The surface that concerns us lies on the endoribonuclease YbeY from a Paceibacterota bacterium: a stretch of β-sheet, with greasy and polar side chains mixed across it, and a helix alongside. Covering it is a nanobody of 126 residues.

Here is the target: MLRPDTISIINQTKGKLPRLPFANIKDKILGKKYELSIVFLEDKEIKKINKKYRGKNKPTNVLSFSLAENSGEILLAPDVIKKEAPKFGMNIKNFTGFLIIHGMLHLLGFDHGSTMEAKEEKWKKYFHIK

And here is the starting binder: QVQLQESGGGLVQAGGSLRLSCAASGNVSRIHTTGWYRQAPGKERELVASISRIDITNYADSVKGRFTISRDNAKNTVYLQMNSLKPEDTAVYYCAARERFKGYTDPDSAENYQYWGQGTQVTVSS

Predicted structure:
Amino acid sequence: MLRPDTISIINQTKGKLPRLPFANIKDKILGKKYELSIVFLEDKEIKKINKKYRGKNKPTNVLSFSLAENSGEILLAPDVIKKEAPKFGMNIKNFTGFLIIHGMLHLLGFDHGSTMEAKEEKWKKYFHIK
Amino acid sequence: QVQLQESGGGLVQAGGSLRLSCAASGNVSRIHTTGWYRQAPGKERELVASISRIDITNYADSVKGRFTISRDNAKNTVYLQMNSLKPEDTAVYYCAARERFKGYTDPDSAENYQYWGQGTQVTVSS
């Protein structure tokens, strides 16, 4: 470990962090200069943020916030992820990995559609997220 | 440089309320998260609550449901609303601010906060 670069991982839940290559994913998708925070939150906390910034009074699995040109945050709700992962045919680790990729593509300015889906599949294959 | 100035402390009876304010000045664009810490005599300084620039909050278990942290961007001020105060809440309350946390350690450990106010006394009588 030479030095912390441009990623921070913050766990505000009582659960353990999934074992994912967060720094590698960030560097490949967003670039080494992009400053990213990934924050794991309880359902109540992400619900409040979802309501304030998206107008939706419910928990959600992921939120992305661009803070500056090369800076952003991705918020994740592990308990929502746990409930939803089976619906996508994925385990919790892989679904978390997918949502992180998804959030990073949003930070790059992509919207839902075939282009974003193709990039999601590319990065899932690259990082062995099944 | 960032300067933090607390206000609003004082003496209050158990069950009462106080509102602490932390006004930030100087290079405030460096602040990612502002928090309140407290230290009672003979005890270690402990987190009370923190709030980020996108309103992510963190509360100590001992204050959840009683204390609310909030911010006013226009005034560069963070507030701590303290309700249902108990004698155990008696302490010096410090405002602190940090830049973006880097790494995997606890971001709300006091050593990760670069800027500190001088503290304000809160005393809760029984």

Every structure and binding effect we will discuss is computed, and none has been measured. Residues are numbered sequentially along each chain, without an antibody scheme. Each variant is made from the running best, initially the starting binder, and compared with it.

## Variant 1: positions 100 and 106

We begin in the binder's CDR3 loop with p.Arg100Leu + p.Asp106Asn. Arg100 forms salt bridges with target Glu35 and Glu73 and hydrogen bonds with Ser37 and Ser71, while Asp106 has no lasting contact. With these changes, the binder likely ranks above the running best, and we carry both forward.

Leu100 rests against target Leu67. Nearby, binder Lys102 gains a salt bridge to target Glu35 and binder Tyr104 reaches target Ile7, though binder Phe101 leaves target Ile10. Nonpolar packing may suit this spot, but we cannot divide the credit between the changes.

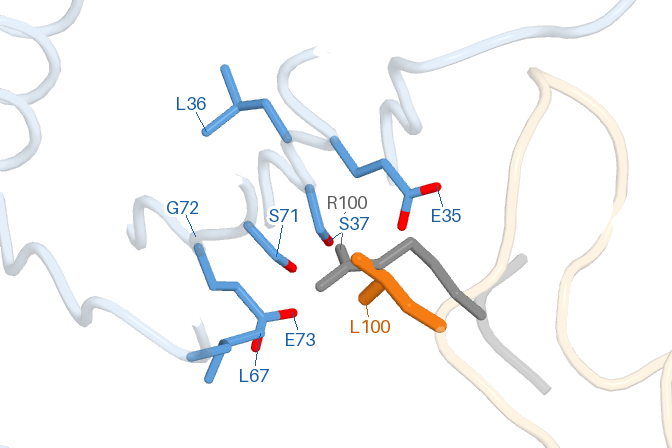
Here is p.Arg100Leu, old side chain gray and new one orange, with target residues including Glu35, Leu67 and Glu73 in blue. Only one of the repeated predictions is pictured each time, with dashes for its possible hydrogen bonds; the text follows the consensus of the predictions, so the two can differ.

## Variant 2: position 104

Consider p.Tyr104Trp, in CDR3, where the tyrosine lies against Ile7 and Ile9 of a target strand. Relative to the running best, predicted affinity is about the same, so we keep the tyrosine.

Tryptophan holds on to Ile9 but not Ile7. The larger ring seems to buy nothing.

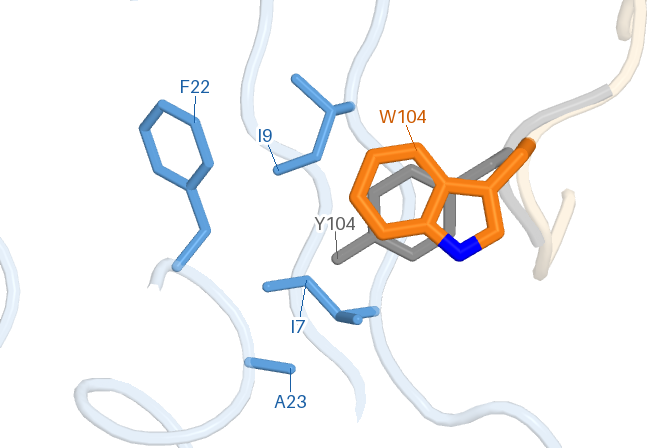
We see p.Tyr104Trp beside target Ile7, Ile9, Phe22 and Ala23.

## Variant 3: position 102

Next is p.Lys102Pro. This CDR3 lysine leans on target Glu35 and pairs with its charge. The computed verdict is a greatly impaired binder, and we set it aside.

No reliable pose emerges, so we can only infer why. Proline removes the positive charge and constrains the backbone, and either could unsettle the loop.

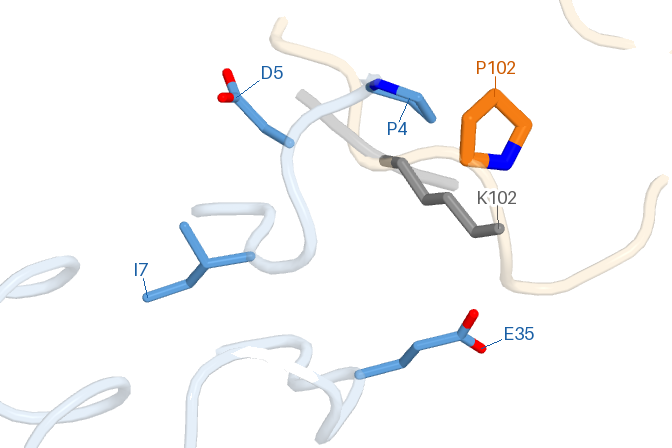
This is p.Lys102Pro near target Asp5, Ile7 and Glu35.

## Variant 4: position 104

With p.Tyr104Asn we return to the ring lying against target Ile7 and Ile9. Introducing this change increases predicted affinity, and the variant becomes the running best.

The asparagine only grazes target Asp5, so the contacts don't explain the gain. Apparently the aromatic packing is dispensable.

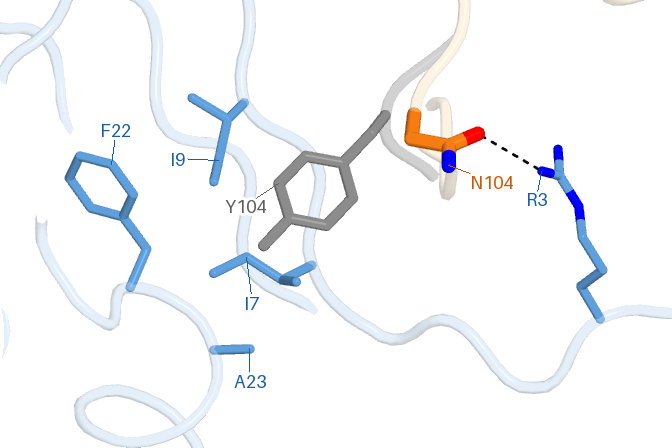
Target Arg3, Ile7, Ile9 and Phe22 appear around p.Tyr104Asn.

## Variant 5: positions 54 and 103

Now take p.Ile54Met + p.Gly103Tyr. Ile54, in CDR2, nestles against target Phe65, Glu73 and Leu75, while Gly103, in CDR3, skims target Asp5, Ile7, Ser8 and Ile9. The double substitution sharply reduces predicted affinity, and we keep neither change.

There is no trustworthy pose to inspect. Flexible methionine may fit the sheet less well, or tyrosine may crowd a place where glycine has room.

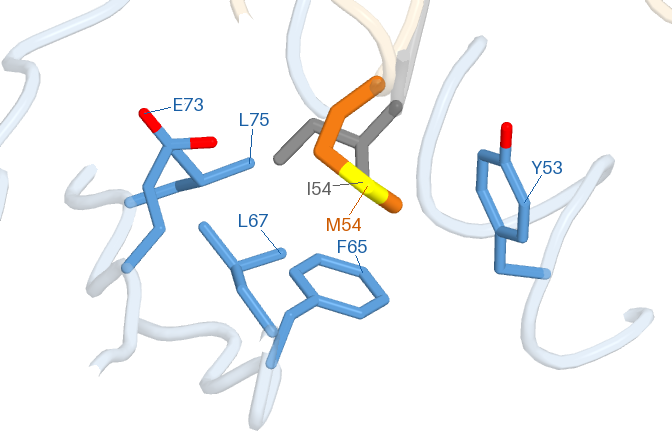
This view shows p.Ile54Met with target Phe65, Glu73 and Leu75.

## Variant 6: position 100

The change here is p.Leu100Thr. In the running best, this CDR3 leucine sits against target Glu35 and Leu67. Under this change, the interface is expected to become much weaker, so leucine stays.

Threonine merely brushes target Glu35 and Ser71. It is probably too short to reach Leu67.

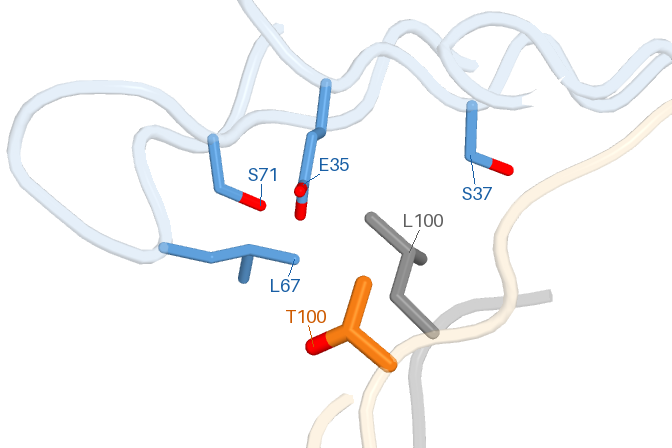
Here p.Leu100Thr sits among target Glu35, Ser37, Leu67 and Ser71.

## Variant 7: positions 56 and 107

We turn to p.Ile56Asn + p.Pro107Glu. Ile56, in CDR2, covers target Val39 and Leu75, and Pro107, in CDR3, meets target Ile10. With this pair, the binder likely ranks far below the running best, and we drop it.

Its placement on the target is uncertain. Both changes put polar groups where greasy surfaces meet, so either could be responsible.

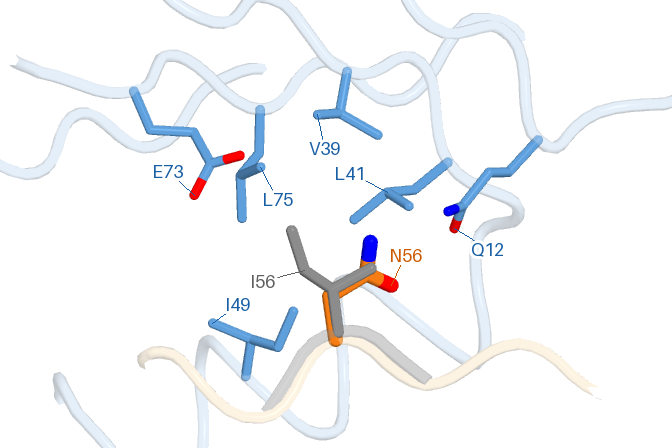
We see p.Ile56Asn with target Val39, Leu41, Ile49 and Leu75.

## Variant 8: position 101

Consider p.Phe101Leu, where the CDR3 ring rests on target Ser8. Relative to the running best, predicted affinity is raised, and we carry this change forward.

Leu101 settles against target Ile10. Binder Leu100 adds contact with target Ser37, and binder Asn104 hydrogen-bonds to the backbone of target Ile9. Binder Lys102 loses its packing against target Glu35 but keeps the salt bridge. The smaller side chain may let the whole loop seat better.

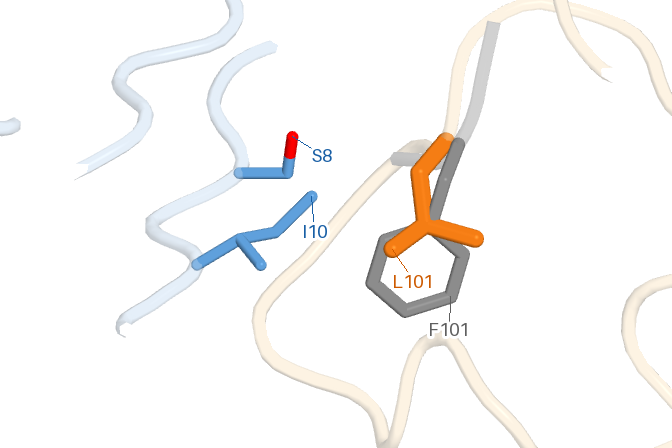
This is p.Phe101Leu beside target Ser8 and Ile10.

## Variant 9: position 57

Back in CDR2, we have p.Thr57Val. The threonine uses its backbone to hydrogen-bond with target Gln12. The computed verdict is a roughly equivalent binder, and the running best stands.

Valine makes the same bond. It has a similar shape, and a backbone bond needs no side-chain hydroxyl, which plausibly explains the tie.

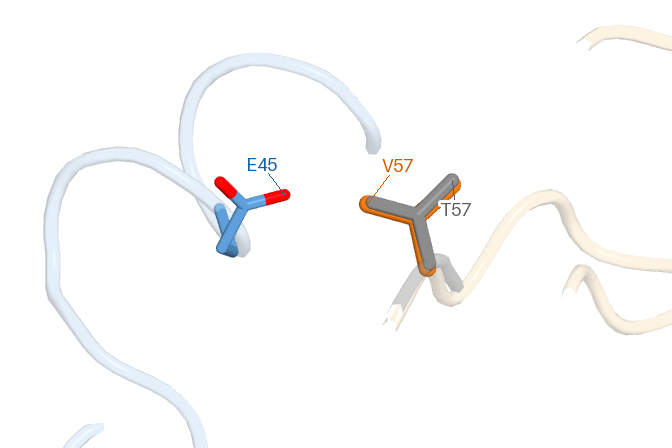
Target Glu45 appears next to p.Thr57Val.

## Variant 10: position 55

Next comes p.Asp55Leu. This CDR2 aspartate faces the target's helix, where it lies against Lys52, forms a salt bridge with it and hydrogen-bonds to Tyr53. Introducing leucine greatly decreases predicted affinity, so we keep aspartate.

Leucine still touches Lys52 but makes neither polar bond. Binder Ile54 gains contact with Tyr53, while the binder's framework Arg71 loses its hydrogen bond to Tyr53 and its closeness to Lys52. Besides making its own bonds, aspartate may help those positive neighbours tolerate each other.

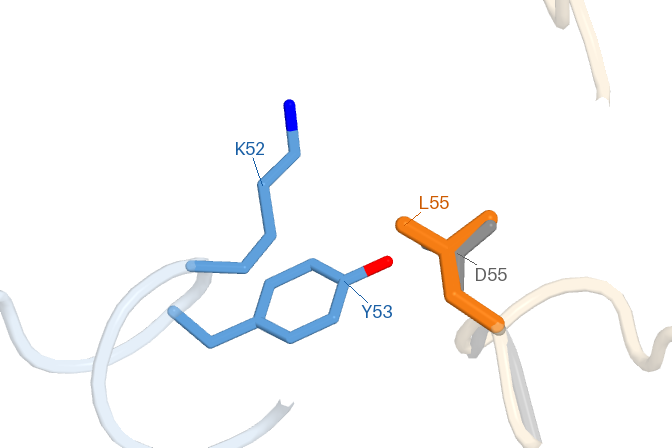
Here is p.Asp55Leu with target Lys52 and Tyr53.

## Variant 11: position 107

In p.Pro107Thr we change the CDR3 proline that meets target Ile10. The substitution reduces predicted affinity and is not kept.

Threonine finds no lasting contact, although binder Ile54 picks up target Tyr53. The proline probably contributes nonpolar packing, and perhaps stiffens the loop too.

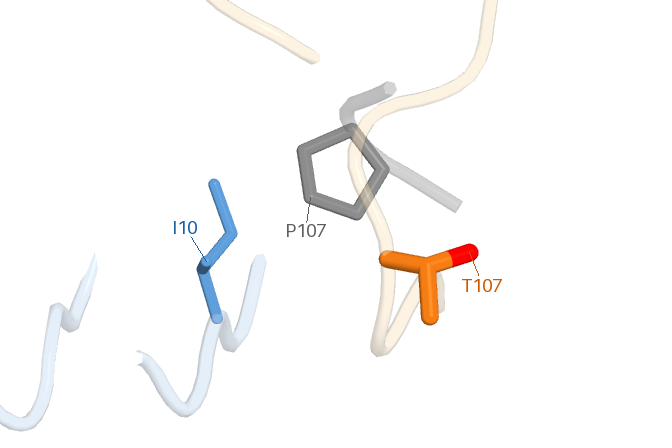
We see p.Pro107Thr next to target Ile10.

## Variant 12: position 32

We move to CDR1 for p.His32Arg. The histidine hydrogen-bonds to target Glu73. Under this change, the interface is expected to become much weaker, and histidine stays.

Arginine hydrogen-bonds to target Ser37, Ser71 and the backbone of Glu35, and lies against Leu67. Binder Arg30, Ile56 and Leu100 gain contacts with target Glu35, Leu41 and Thr6, respectively. But the Glu73 bond is gone, Leu100 leaves Ser37 and Leu67, and binder Lys102 loses its salt bridge. Arginine seems to displace CDR3, so new contacts can come at a neighbour's expense.

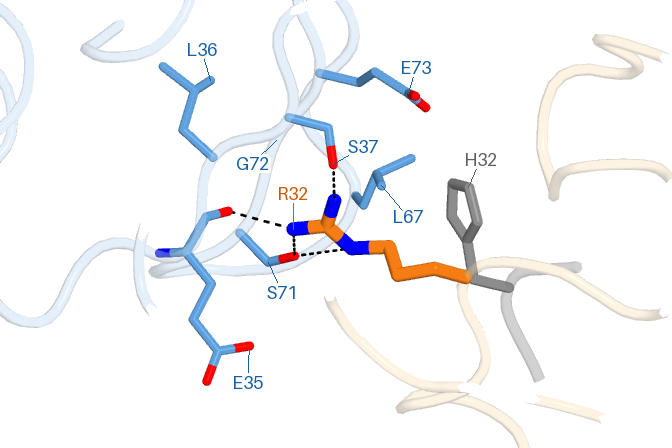
This view shows p.His32Arg among target Glu35, Ser37, Leu67, Ser71 and Glu73.

## Variant 13: positions 55 and 100

Now take p.Asp55Glu + p.Leu100Phe. Asp55 bonds with target Lys52 and Tyr53, and Leu100 fits against target Glu35, Ser37 and Leu67. With these changes, the binder likely ranks far below the running best, and we keep neither.

The pose cannot be placed with confidence. The acid remains an acid and the greasy residue remains greasy, but both grow, which suggests that size matters at one site or both.

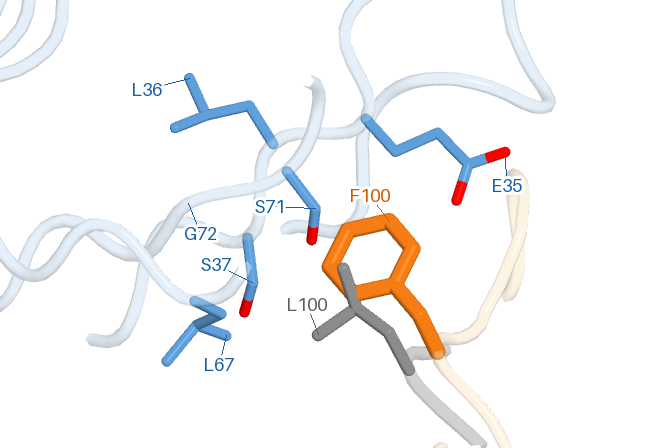
Here is p.Leu100Phe with target Glu35, Ser37 and Leu67.

## Variant 14: position 100

Consider p.Leu100Lys, again at the leucine touching target Glu35, Ser37 and Leu67. Relative to the running best, predicted affinity is lowered, so leucine remains.

Lysine reaches Leu67 and hydrogen-bonds to Ser37 and the Glu35 backbone. However, binder Arg53 loses its bond to the Leu67 backbone, and binder Leu101 leaves target Ile10. Lysine's carbon chain may partly stand in for leucine, while accommodating its charged tip disturbs the neighbours.

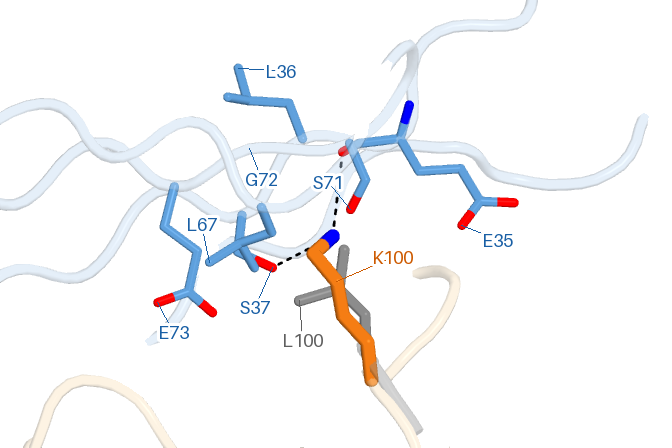
Target Glu35, Ser37, Leu67 and Glu73 surround p.Leu100Lys.

## Variant 15: positions 54 and 56

In p.Ile54Gln + p.Ile56Asn, both changes fall in CDR2. Ile54 contacts target Phe65, Glu73 and Leu75, and Ile56 contacts target Val39 and Leu75. The double substitution sharply reduces predicted affinity, and we set it aside.

No dependable pose results. Amides probably make poor partners for this largely hydrophobic patch, though we cannot separate their effects.

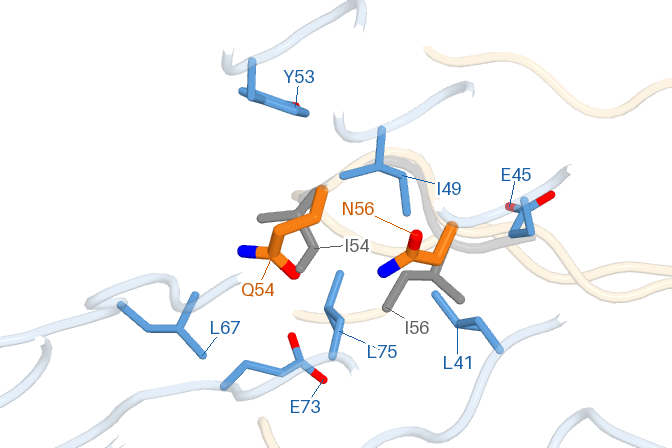
Here p.Ile54Gln + p.Ile56Asn is laid onto the earlier design's pose, near target Ile49, Tyr53, Glu73 and Leu75.

## Variant 16: positions 55 and 104

Next is p.Asp55Met + p.Asn104Gln. Asp55 engages target Lys52 and Tyr53, and Asn104 bonds to the backbone of target Ile9. The computed verdict is a greatly impaired binder, and the running best stands.

Met55 lies against Lys52 and Tyr53, and both its backbone and binder Thr57 hydrogen-bond to target Lys48. Gln104 touches Ile9 without the backbone bond, and binder Arg71 again leaves Lys52 and Tyr53. The missing salt bridge is a likely cause, but glutamine may contribute.

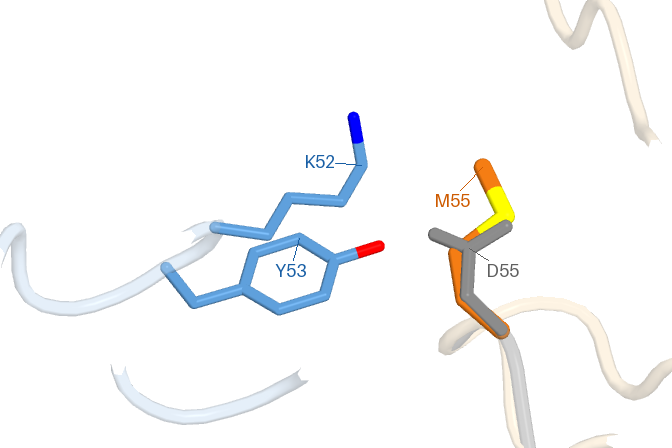
We see p.Asp55Met beside target Lys52 and Tyr53.

## Variant 17: position 101

With p.Leu101Asp we change the CDR3 leucine resting on target Ile10. Introducing aspartate greatly decreases predicted affinity, so we keep leucine.

The binder has no well-defined pose. Presumably a charged group pays heavily for shedding water beside an isoleucine.

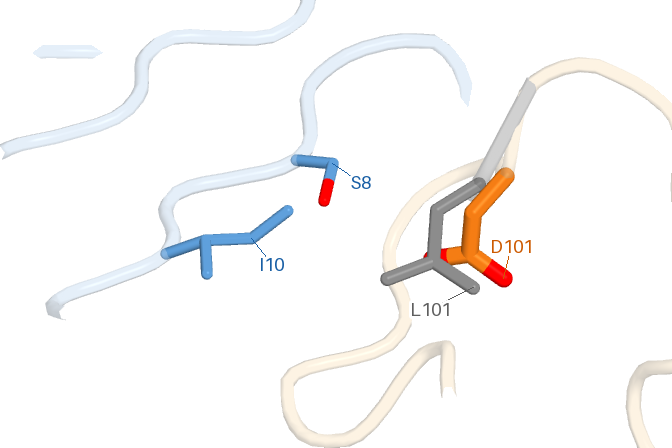
This is p.Leu101Asp with target Ser8 and Ile10.

## Variant 18: position 55

Now take p.Asp55Tyr, at the CDR2 aspartate bonded to target Lys52 and Tyr53. The substitution sharply reduces predicted affinity and is not kept.

The ring lies against both residues without the aspartate's bonds, and binder Arg71 loses its contacts with them. As with leucine, packing seems a poor replacement for a well-placed charge.

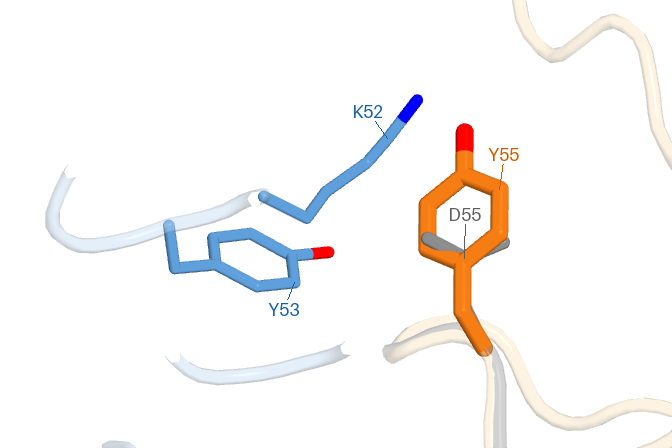
Target Lys52 and Tyr53 appear alongside p.Asp55Tyr.

## What this target wants

The overall best is variant 8, which carries p.Arg100Leu + p.Phe101Leu + p.Tyr104Asn + p.Asp106Asn. It is predicted to bind far better than the starting design, with moderate confidence in the modelled interface.

Here is its sequence: QVQLQESGGGLVQAGGSLRLSCAASGNVSRIHTTGWYRQAPGKERELVASISRIDITNYADSVKGRFTISRDNAKNTVYLQMNSLKPEDTAVYYCAARELLKGNTNPDSAENYQYWGQGTQVTVSS

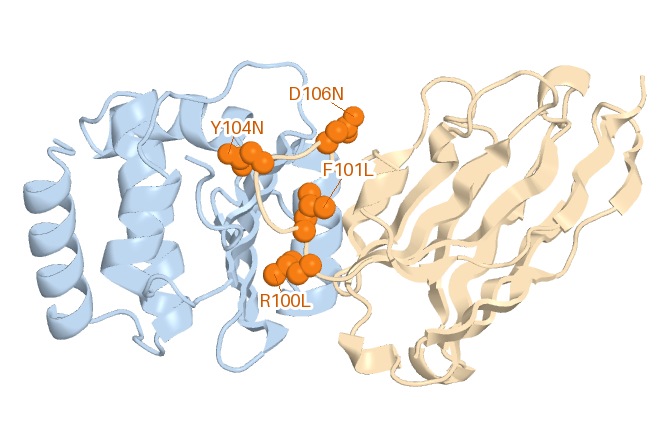
The whole final complex has the target in pale blue, the binder in pale orange, and side chains that differ from the start as orange spheres.

Across the sheet, the predictions favor medium-sized nonpolar side chains: binder Leu100 on target Leu67, and binder Leu101 and Pro107 on target Ile10. They also favor keeping binder Ile54 and Ile56 over target Val39, Phe65 and Leu75, though that evidence comes only from paired changes.

Around those patches, they favor precisely placed polar partners: binder Asp55 for target Lys52 and Tyr53, binder His32 for target Glu73, and binder Lys102 for target Glu35. Binder Gly103 and Asn104 bond to the target backbone at Ile7 and Ile9, and asparagine is preferred to tyrosine at 104. Position 57 accepts threonine or valine, and Asn106 is never tested alone.

What the predictions disfavor in the binder is trading the charge at 55 for bulk, putting polar or charged groups at 100, 101 or 107, placing proline at 102, or letting a long arginine at 32 compete for the surface that CDR3 already covers.